User: How does a small protein grip a site that combines an open strand edge, hydrophobic side chains and positive charges? The target is a DUF4174 domain-containing protein from Vibrio, and the binder is a 70-residue minibinder.

Target: MKKILATLAMFATCSVNALTLSDYVPTDSALAQAIHLTSERLSRTMSLDLPDKDILIIDTSKTAEHDYEVNELKQYDSLLLVGGTEHVQKAMITLFGFSVSGDALIVDNIKGPEQIKVKRYAPDTEVPVQEKAIGLLKMLKSESK

Starting binder: MIEEARIIREDGRPVLQFRYNGRPIEIDLVEEGDRLVLPVADPELAEVLDLANRAIKNGAPFDLEAARRQ

Predicted starting complex, target first:
């Protein structure tokens, strides 16, 4: 009996972090796919303490300006904008009214009332897509509380 | 409209904090030598960064409202 209860406690303490990744639109972006796969691997192996957040990945190369539903976006803790520098910039203008440049952007705290945080991913040199995915997941973690 | 802009450090990283149309926003900056850089297409945000970098060059505290009055 005590051994069974200790085993159940071990299972409870081994609970996976609740990082949830959703795609706003169907995407064949290599970066978006790498983020999904890397997140699943890290969550399964507990290799990185991922934040307890709902993240919406938006492939901005697949969205038109009028596709954004504000009430849907507010259901998420963060947006992860991918799809190329120009498309990401245009999405920022559409969603927030100002633009910054980057290969990808993370926009945290979109529910409010906390400060909306914009983080740029723009490496100086070309890096493998899996390294980009790890970098972006680490950027999500660094703003976790 | 950008208001209440200031520069802070978070974990050693420079960060621009401001209010945009009433919403508080924070954006990571990059240091290139003694300048703070953010590649932007937005002219108002670019002006804010230019004013901030001029304050840094002059050894002055950055005050957006005061800088705009000049």
């Amino acid at each position: 009996m005590k051994k069974i209860l200790a085993t159940l406690a071990m299972f409870a303490t081994c609970s996976v972090n609740a990082l949830t990744l959703s795609d706003y639109v169907p995407t064949d972006s290599a970066l978006a796919q790498a983020i999904h796969l890397t997140s699943e691997r890290l969550s399964r192996t507990m290799s990185l303490d991922l934040p307890d957040k709902d993240i919406l990945i938006i492939d901005t190369s697949k969205t038109a300006e009028h596709d954004y539903e504000v009430n849907e976006l507010k259901q998420y803790d963060s947006l992860l904008l991918v799809g190329g520098t120009e498309h990401v910039q245009k999405a920022m203008i559409t969603l927030f009214g100002f633009s910054v440049s980057g290969d990808a952007l993370i926009v945290d705290n979109i529910k409010g009332p906390e400060q909306i945080k914009v983080k740029r991913y723009a490496p100086d040199t070309e890096v493998p897509v899996q390294e980009k995915a790890i970098g972006l997941l680490k950027m999500l973690k660094s703003e976790s509380k | 409209m950008i208001e209440e802009a200031r520069i802070i450090r978070e974990d050693g990283r420079p960060v621009l904090q401001f209010r945009y149309n009433g919403r508080p926003i924070e954006i990571d900056l990059v240091e290139e030598g003694d300048r703070l850089v953010l590649p932007v297409a937005d002219p108002e945000l670019a002006e804010v960064l230019d004013l901030a970098n001029r304050a840094i060059k002059n050894g002055a505290p950055f005050d957006l409202e005061a800088a705009r009055r000049q």

Advisor: It must replace the water around polar groups with hydrogen bonds of its own while covering the oily surface. Initially, binder Pro24, Glu26 and Asp28 pair with the backbone of target Ile116 and Val118. Several binder side chains gather around target Phe98, and a binder loop runs beside target Ser99 to Ser101. From here on, residues numbered above 70 are the target's, and the rest are the binder's. All structures and effects here are computed predictions, plausible but untested by experiment.

User: What does Asp28Glu/Val40Ala do? Asp28 pairs with the backbone of target Val118, while Val40 only grazes Ser99, Val100 and Ser101.

Advisor: This mutant is predicted to improve binding and becomes the best design so far. Glu28 keeps the pairing, and the Ala40 backbone hydrogen bonds to Ser99, though Pro39 loses its backbone pairing with Ser101. A smaller side chain may let the loop settle differently, but neither mutation is tested alone.

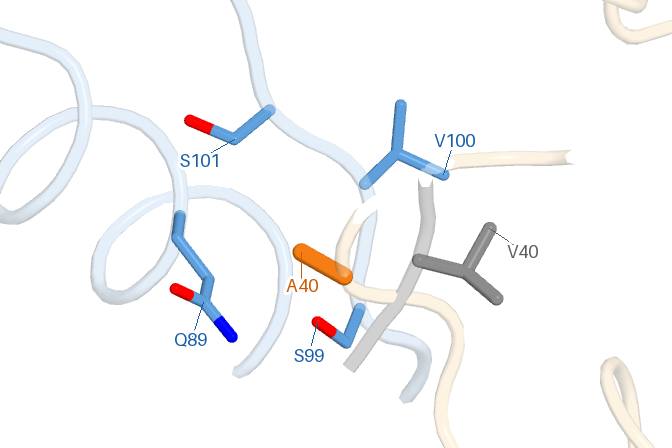
Val40Ala near target Ser99, Val100 and Ser101, with the old side chain gray, the new one orange and target residues blue. In every panel, a dashed line is a polar contact in that particular model; the description keeps to bonds found in a majority of the models.

User: And Tyr20His/Ala41Lys? Tyr20 lies against target Gly97 and Phe98, bonding to the Gly97 backbone, and Ala41 brushes Ser99.

Advisor: Predicted binding is about the same, so neither is kept. His20 covers the same residues and bonds to the Phe96 backbone instead, while Lys41 hardly reaches the target. One polar ring apparently can replace another.

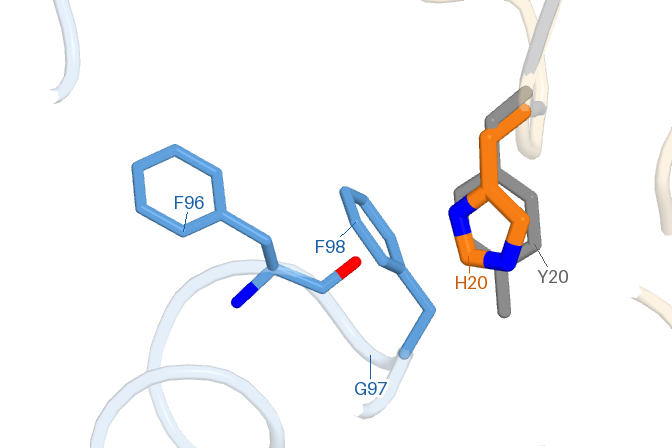
Tyr20His beside target Phe96, Gly97 and Phe98.

User: What about Glu10Leu/Asp42Leu? Glu10 just reaches target Lys117, and Asp42 rests against Phe98 and Ser99.

Advisor: The pair is predicted to impair binding and is dropped. Leu10 has no lasting contact, Leu42 retains only Phe98, and Glu28 loses its pairing with Val118. The loop may suit aspartate better than an oily residue.

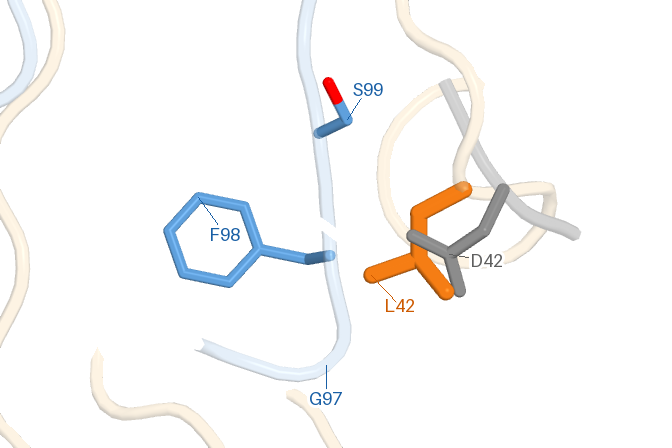
Asp42Leu beside target Gly97, Phe98 and Ser99.

User: How does Arg23Tyr/Ala40Asp fare? Arg23 leans on target Ile116, and the Ala40 backbone bonds to Ser99.

Advisor: Binding is predicted to hold level, and the best design so far stands. Tyr23 still leans on Ile116, and Asp40 bonds to Ser101 instead, which looks like an even trade.

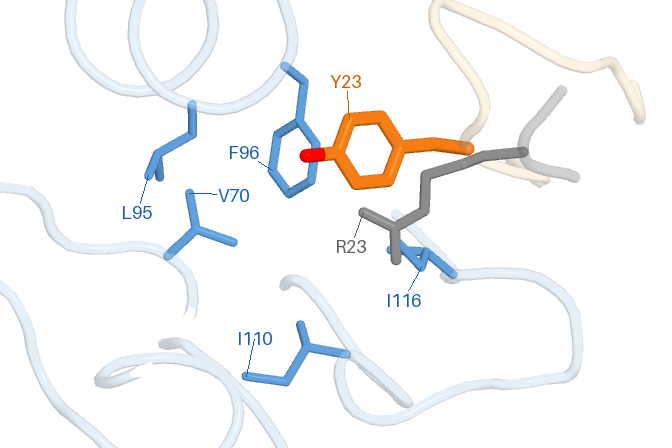
Arg23Tyr among target Phe96, Ile110 and Ile116.

User: And Ala41Gly/Asp42Leu? Ala41 skims target Ser99, while Asp42 contacts both it and Phe98.

Advisor: This is predicted to impair binding and is set aside. Both new residues only skim the target, and Ala40 loses its bond to Ser99. Two setbacks sharing Asp42Leu cast suspicion on leucine there, without isolating it.

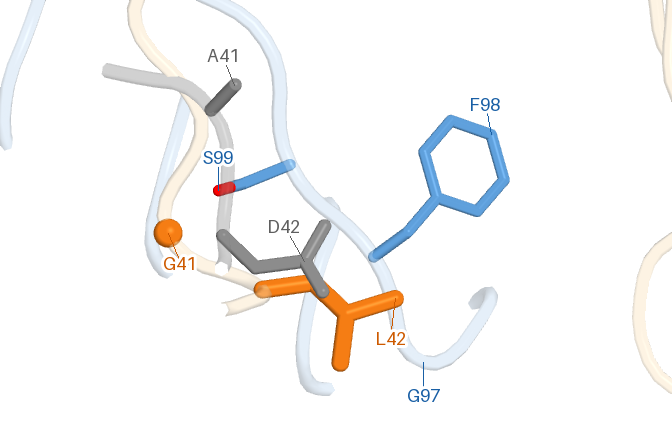
Ala41Gly/Asp42Leu near target Gly97, Phe98 and Ser99.

User: What happens with Leu38Met/Pro39Glu? In the loop, Leu38 touches target Val100 and Pro39 touches Arg120.

Advisor: These mutations are predicted to improve binding, and both carry forward. The binder shifts: Met38 meets Phe98, while Glu39 hydrogen bonds to Gln89 and pairs with the Ser99 backbone. Arg23 gains a bond to the Glu114 backbone, though Tyr20 loses its contacts. Replacing proline supplies a backbone NH, which plausibly allows the new pairing.

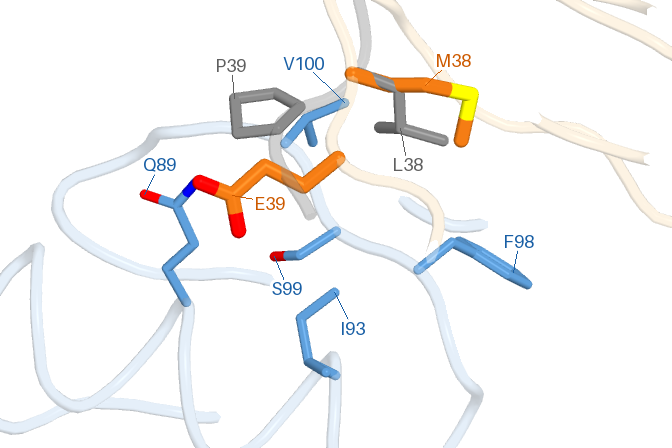
Leu38Met/Pro39Glu near target Gln89, Phe98 and Ser99, with the old binder laid onto the new pose.

User: And Val30Ser/Met38Ile? Val30 sits against target Arg120, and Met38 against Phe98.

Advisor: The mutant is predicted to impair binding greatly and is discarded. Ser30 scarcely reaches Arg120, and Ile38 leaves Phe98, merely grazing Ser99 and Val100. Both replacements may lack the reach or shape to cover those surfaces.

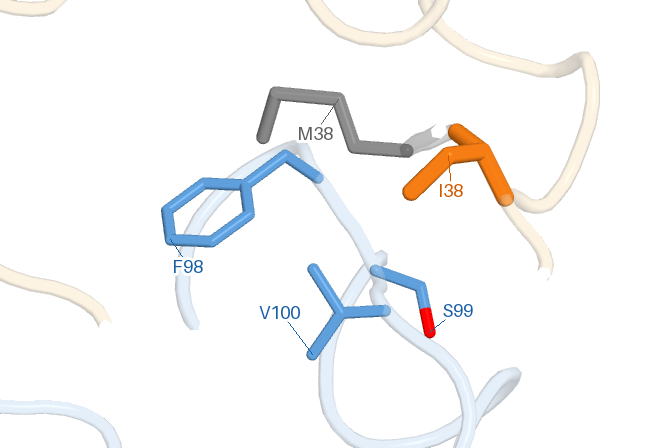
Met38Ile beside target Phe98, Ser99 and Val100.

User: What of Tyr20Arg/Ala60Glu? Neither residue currently has a stable target contact.

Advisor: Together they are predicted to improve binding, and both join the best design so far. Arg20 bonds to the target Phe96 backbone, while Glu60 stays out of contact. Glu28 and Asp42 gain bonds to the backbones of Arg120 and Gly97, respectively. Arginine's long hydrogen bond donor may span a gap that tyrosine cannot in this pose.

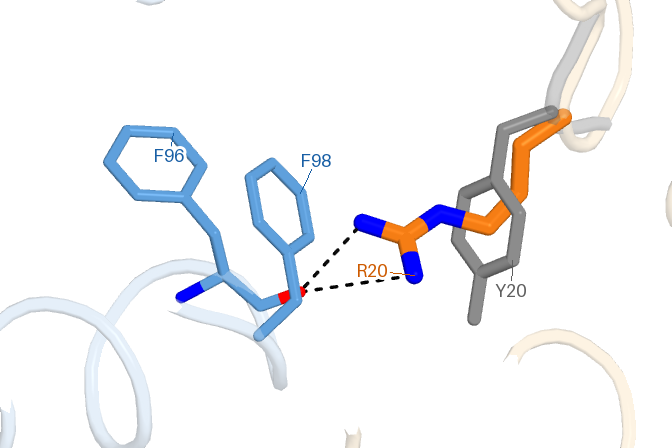
Tyr20Arg near target Phe96 and Phe98.

User: And Glu28Phe/Ala40Pro? Glu28 pairs with target Val118 and holds Arg120 by a salt bridge and a hydrogen bond. Ala40 brushes Gly97 and Phe98.

Advisor: They are predicted to impair binding severely, so neither stays. The pose shifts, with Phe28 still paired to Val118 but lying on Lys117 and Lys119, Pro40 grazing Ser99 and Val100, and Met38 leaving Phe98. Losing the acid and stiffening the loop could both contribute.

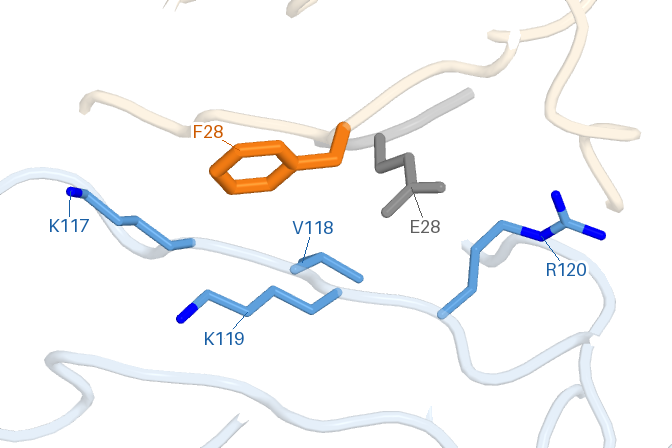
Glu28Phe beside target Lys117, Val118, Lys119 and Arg120.

User: How about Ile25Leu/Ile27Met? On the pairing strand, Ile25 contacts target Ile116, and Ile27 contacts Phe98 and Val118.

Advisor: This pair is predicted to impair binding and is left behind. Leu25 adds Phe98 and Met27 adds Val100, but Glu28 loses its bond to the Arg120 backbone. Isoleucine's preference for strands may matter more than the extra contacts.

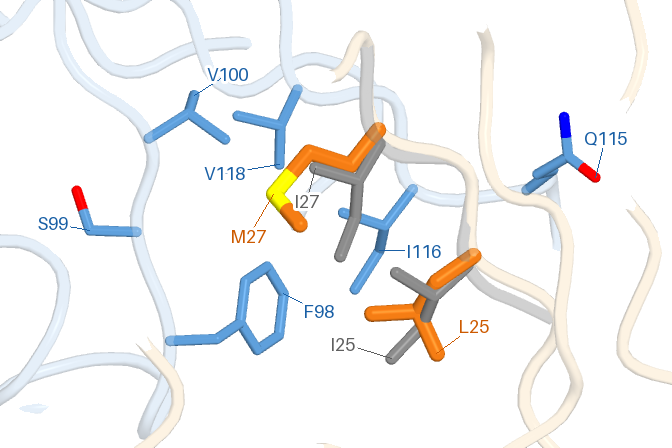
Ile25Leu/Ile27Met near target Phe98, Val100, Ile116 and Val118.

User: And Ile27Trp/Val30Tyr? Ile27 lies against target Phe98 and Val118, and Val30 against Arg120.

Advisor: It is predicted to impair binding sharply and is rejected. The binder cannot be placed reliably, so new contacts are unknown. The large rings may simply not fit.

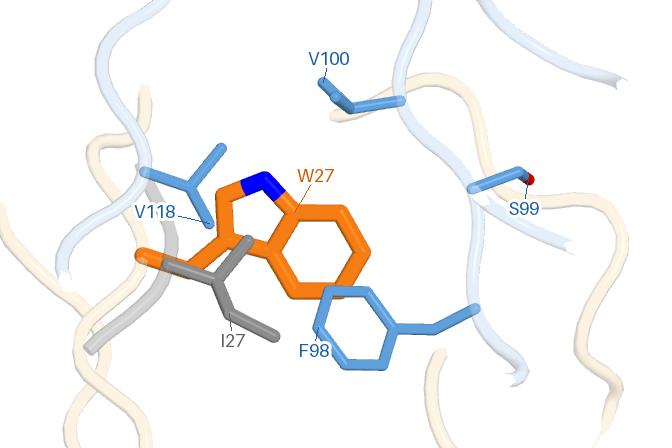
Ile27Trp with target Phe98, Val100 and Val118.

User: What does Val15Ala/Leu45Ile do? Val15, in a strand, has no lasting target contact, and helical Leu45 touches Phe98.

Advisor: The mutant is predicted to improve binding and becomes the best design so far. Ala15 remains out of contact and Ile45 stays on Phe98. Elsewhere, Glu10 gains a salt bridge to Lys117 and Glu26 a hydrogen bond to Gln115. The mutated residues' own contacts do not explain the gain.

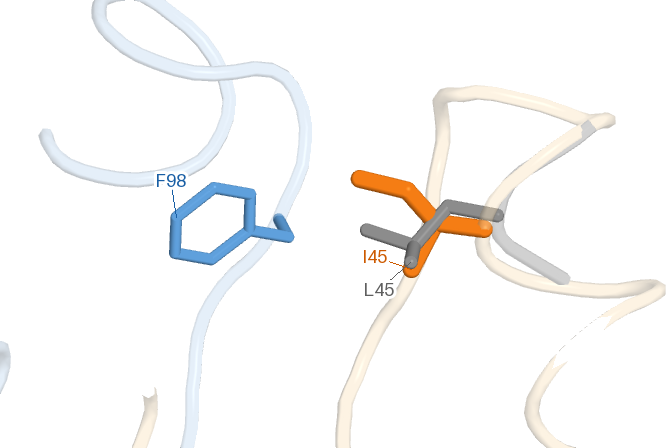
Leu45Ile beside target Phe98.

User: And Phe18Ile/Pro24Thr? Phe18 now makes no regular target contact, while Pro24 touches Gln115 and pairs with Ile116.

Advisor: These are predicted to impair binding substantially and are dropped. Thr24 keeps proline's contacts and Ile18 makes none, yet Arg20 loses Phe96 and Glu26 loses its salt bridge to Lys117. Phe18 may support the interface from within the binder.

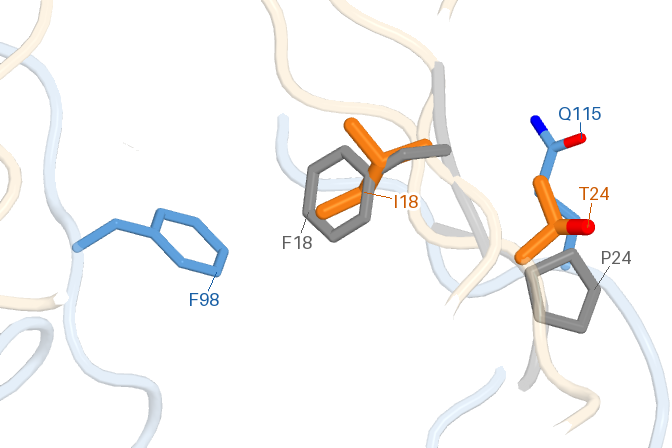
Phe18Ile/Pro24Thr near target Phe98 and Gln115.

User: What about Glu39Lys/Ile45Val? Glu39 contacts target Gln89 and pairs with Ser99, and Ile45 rests on Phe98.

Advisor: The combination is predicted to impair binding heavily and is not kept. No trustworthy pose emerges, so charge reversal and a shorter side chain at Phe98 are only possible causes.

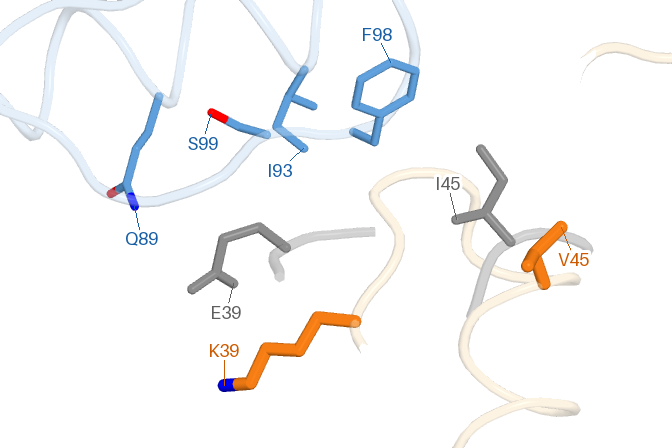
Glu39Lys/Ile45Val laid onto the earlier design's pose, near target Gln89, Phe98 and Ser99.

User: And Pro24Gln/Asp42Ser? Pro24 meets target Gln115 and Ile116, and Asp42 pairs with the Gly97 backbone.

Advisor: This mutant is predicted to impair binding greatly and is discarded. Gln24 preserves the contacts, but Ser42 disengages, Met38 leaves Phe98 and Ala41 leaves Ile93. Aspartate may help shape the loop, consistent with the leucine mutants.

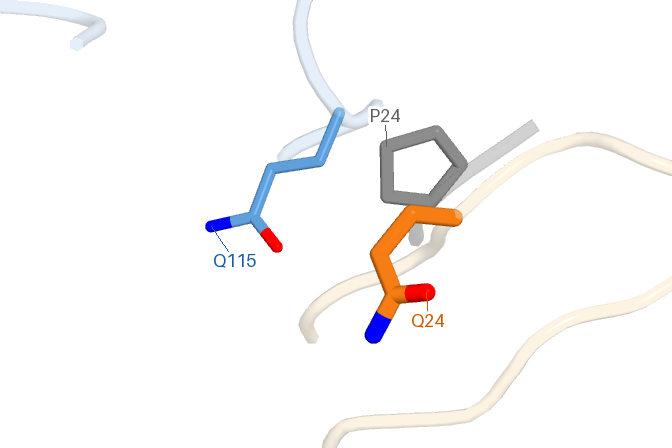
Pro24Gln beside target Gln115.

User: How does Phe18Trp/Arg23Asn fare? Phe18 has no stable target contact, while Arg23 lies on Ile116 and bonds to the Asn109 and Glu114 backbones.

Advisor: It is predicted to impair binding severely, and neither mutation stays. Trp18 reaches Phe98, but Asn23 loses contact and Arg20 releases Phe96. Asparagine is probably too short, and tryptophan may disturb its neighbors.

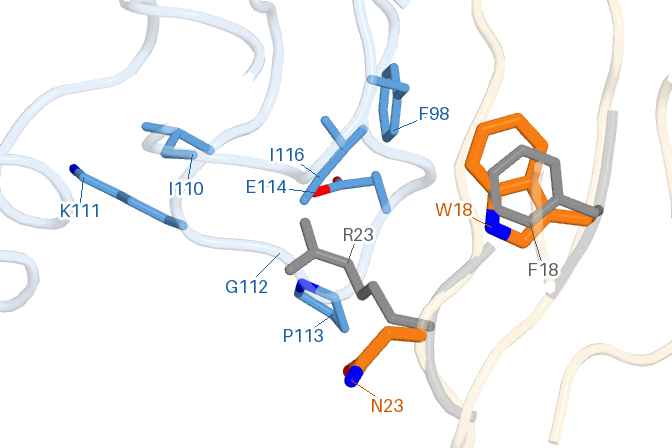
Phe18Trp/Arg23Asn near target Phe98, Glu114 and Ile116.

User: And Arg23Met/Glu28Gln? Arg23 has those same contacts, and Glu28 engages target Val118 and Arg120.

Advisor: The pair is predicted to impair binding sharply and is set aside. Met23 touches Ile116 without the hydrogen bonds, Gln28 keeps everything except the salt bridge, and Ile25 slips off Ile116. Similar shapes apparently cannot replace both charged groups in this pose.

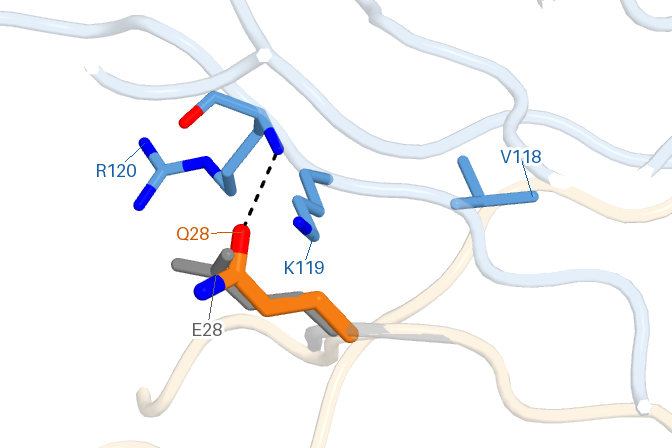
Glu28Gln beside target Val118, Lys119 and Arg120.

User: What of Pro24Glu/Glu39Asn? Pro24 contacts target Gln115 and Ile116, and Glu39 contacts Gln89 and Ser99.

Advisor: Predicted binding is essentially unchanged, so the best design so far stands. Both backbone pairings survive, and Asn39 bonds to Gln89 and touches Ile93. Position 39 therefore seems not to require a negative charge.

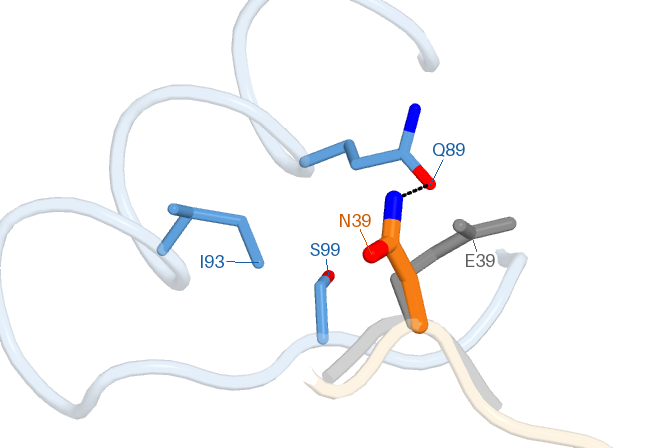
Glu39Asn near target Gln89, Ile93 and Ser99.

User: And Arg20Leu/Pro24Asn? Arg20 bonds to the target Phe96 backbone, and Pro24 meets Gln115 and Ile116.

Advisor: They are predicted to impair binding greatly and are rejected. Leu20 trades its hydrogen bond for contact with Phe98, Asn24 keeps proline's contacts, and Glu28 loses its bond to the Arg120 backbone. The missing donor at position 20 is a plausible cause, though Asn24 may contribute.

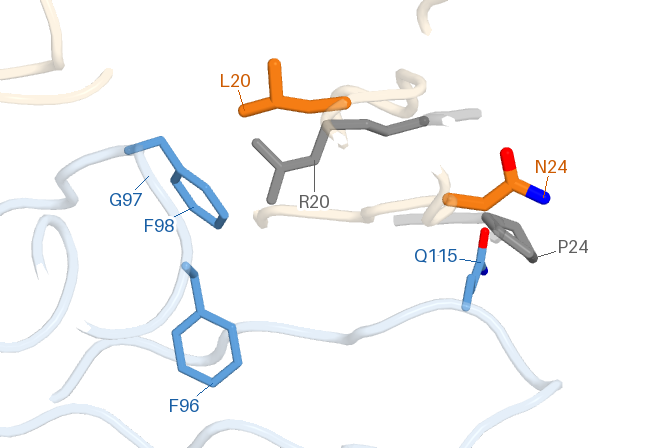
Arg20Leu/Pro24Asn near target Phe96, Phe98 and Gln115.

User: Which design comes out best, and what does this target want?

Advisor: The best carries Val15Ala/Tyr20Arg/Asp28Glu/Leu38Met/Pro39Glu/Val40Ala/Leu45Ile/Ala60Glu. It is predicted to bind far better than the start, with a confidently modelled interface.

Final binder: MIEEARIIREDGRPALQFRRNGRPIEIELVEEGDRLVMEAADPEIAEVLDLANRAIKNGEPFDLEAARRQ

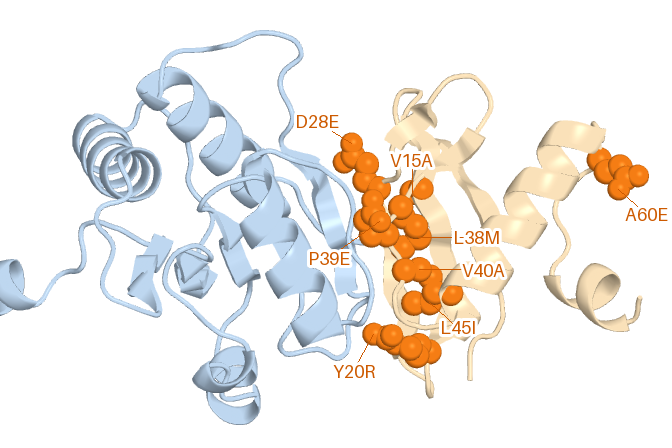
The final complex, with the target pale blue, the binder pale orange and side chains that differ from the start as orange spheres.

The predictions favor a binder strand whose positions 24, 26 and 28 pair with target Ile116 and Val118. Acids meet the nearby positive charges: Glu10 and Glu26 at target Lys117, and Glu28 at Arg120. Medium-sized hydrophobic residues cover the oily patch, with Ile27, Met38 and Ile45 on target Phe98 and Ile25 on Ile116. Long donors, Arg20 and Arg23, reach target backbone carbonyls. In the loop, glutamate or asparagine at 39 pairs with target Ser99, and Ala41 and Asp42 bond to Gly97.

The predictions argue against large rings at 27, 28 and 30, lysine at 39, replacing Phe18 or Asp42, and giving up polar anchors for extra hydrophobic contact. Because every mutation comes paired with another, each preference at a single position remains an inference.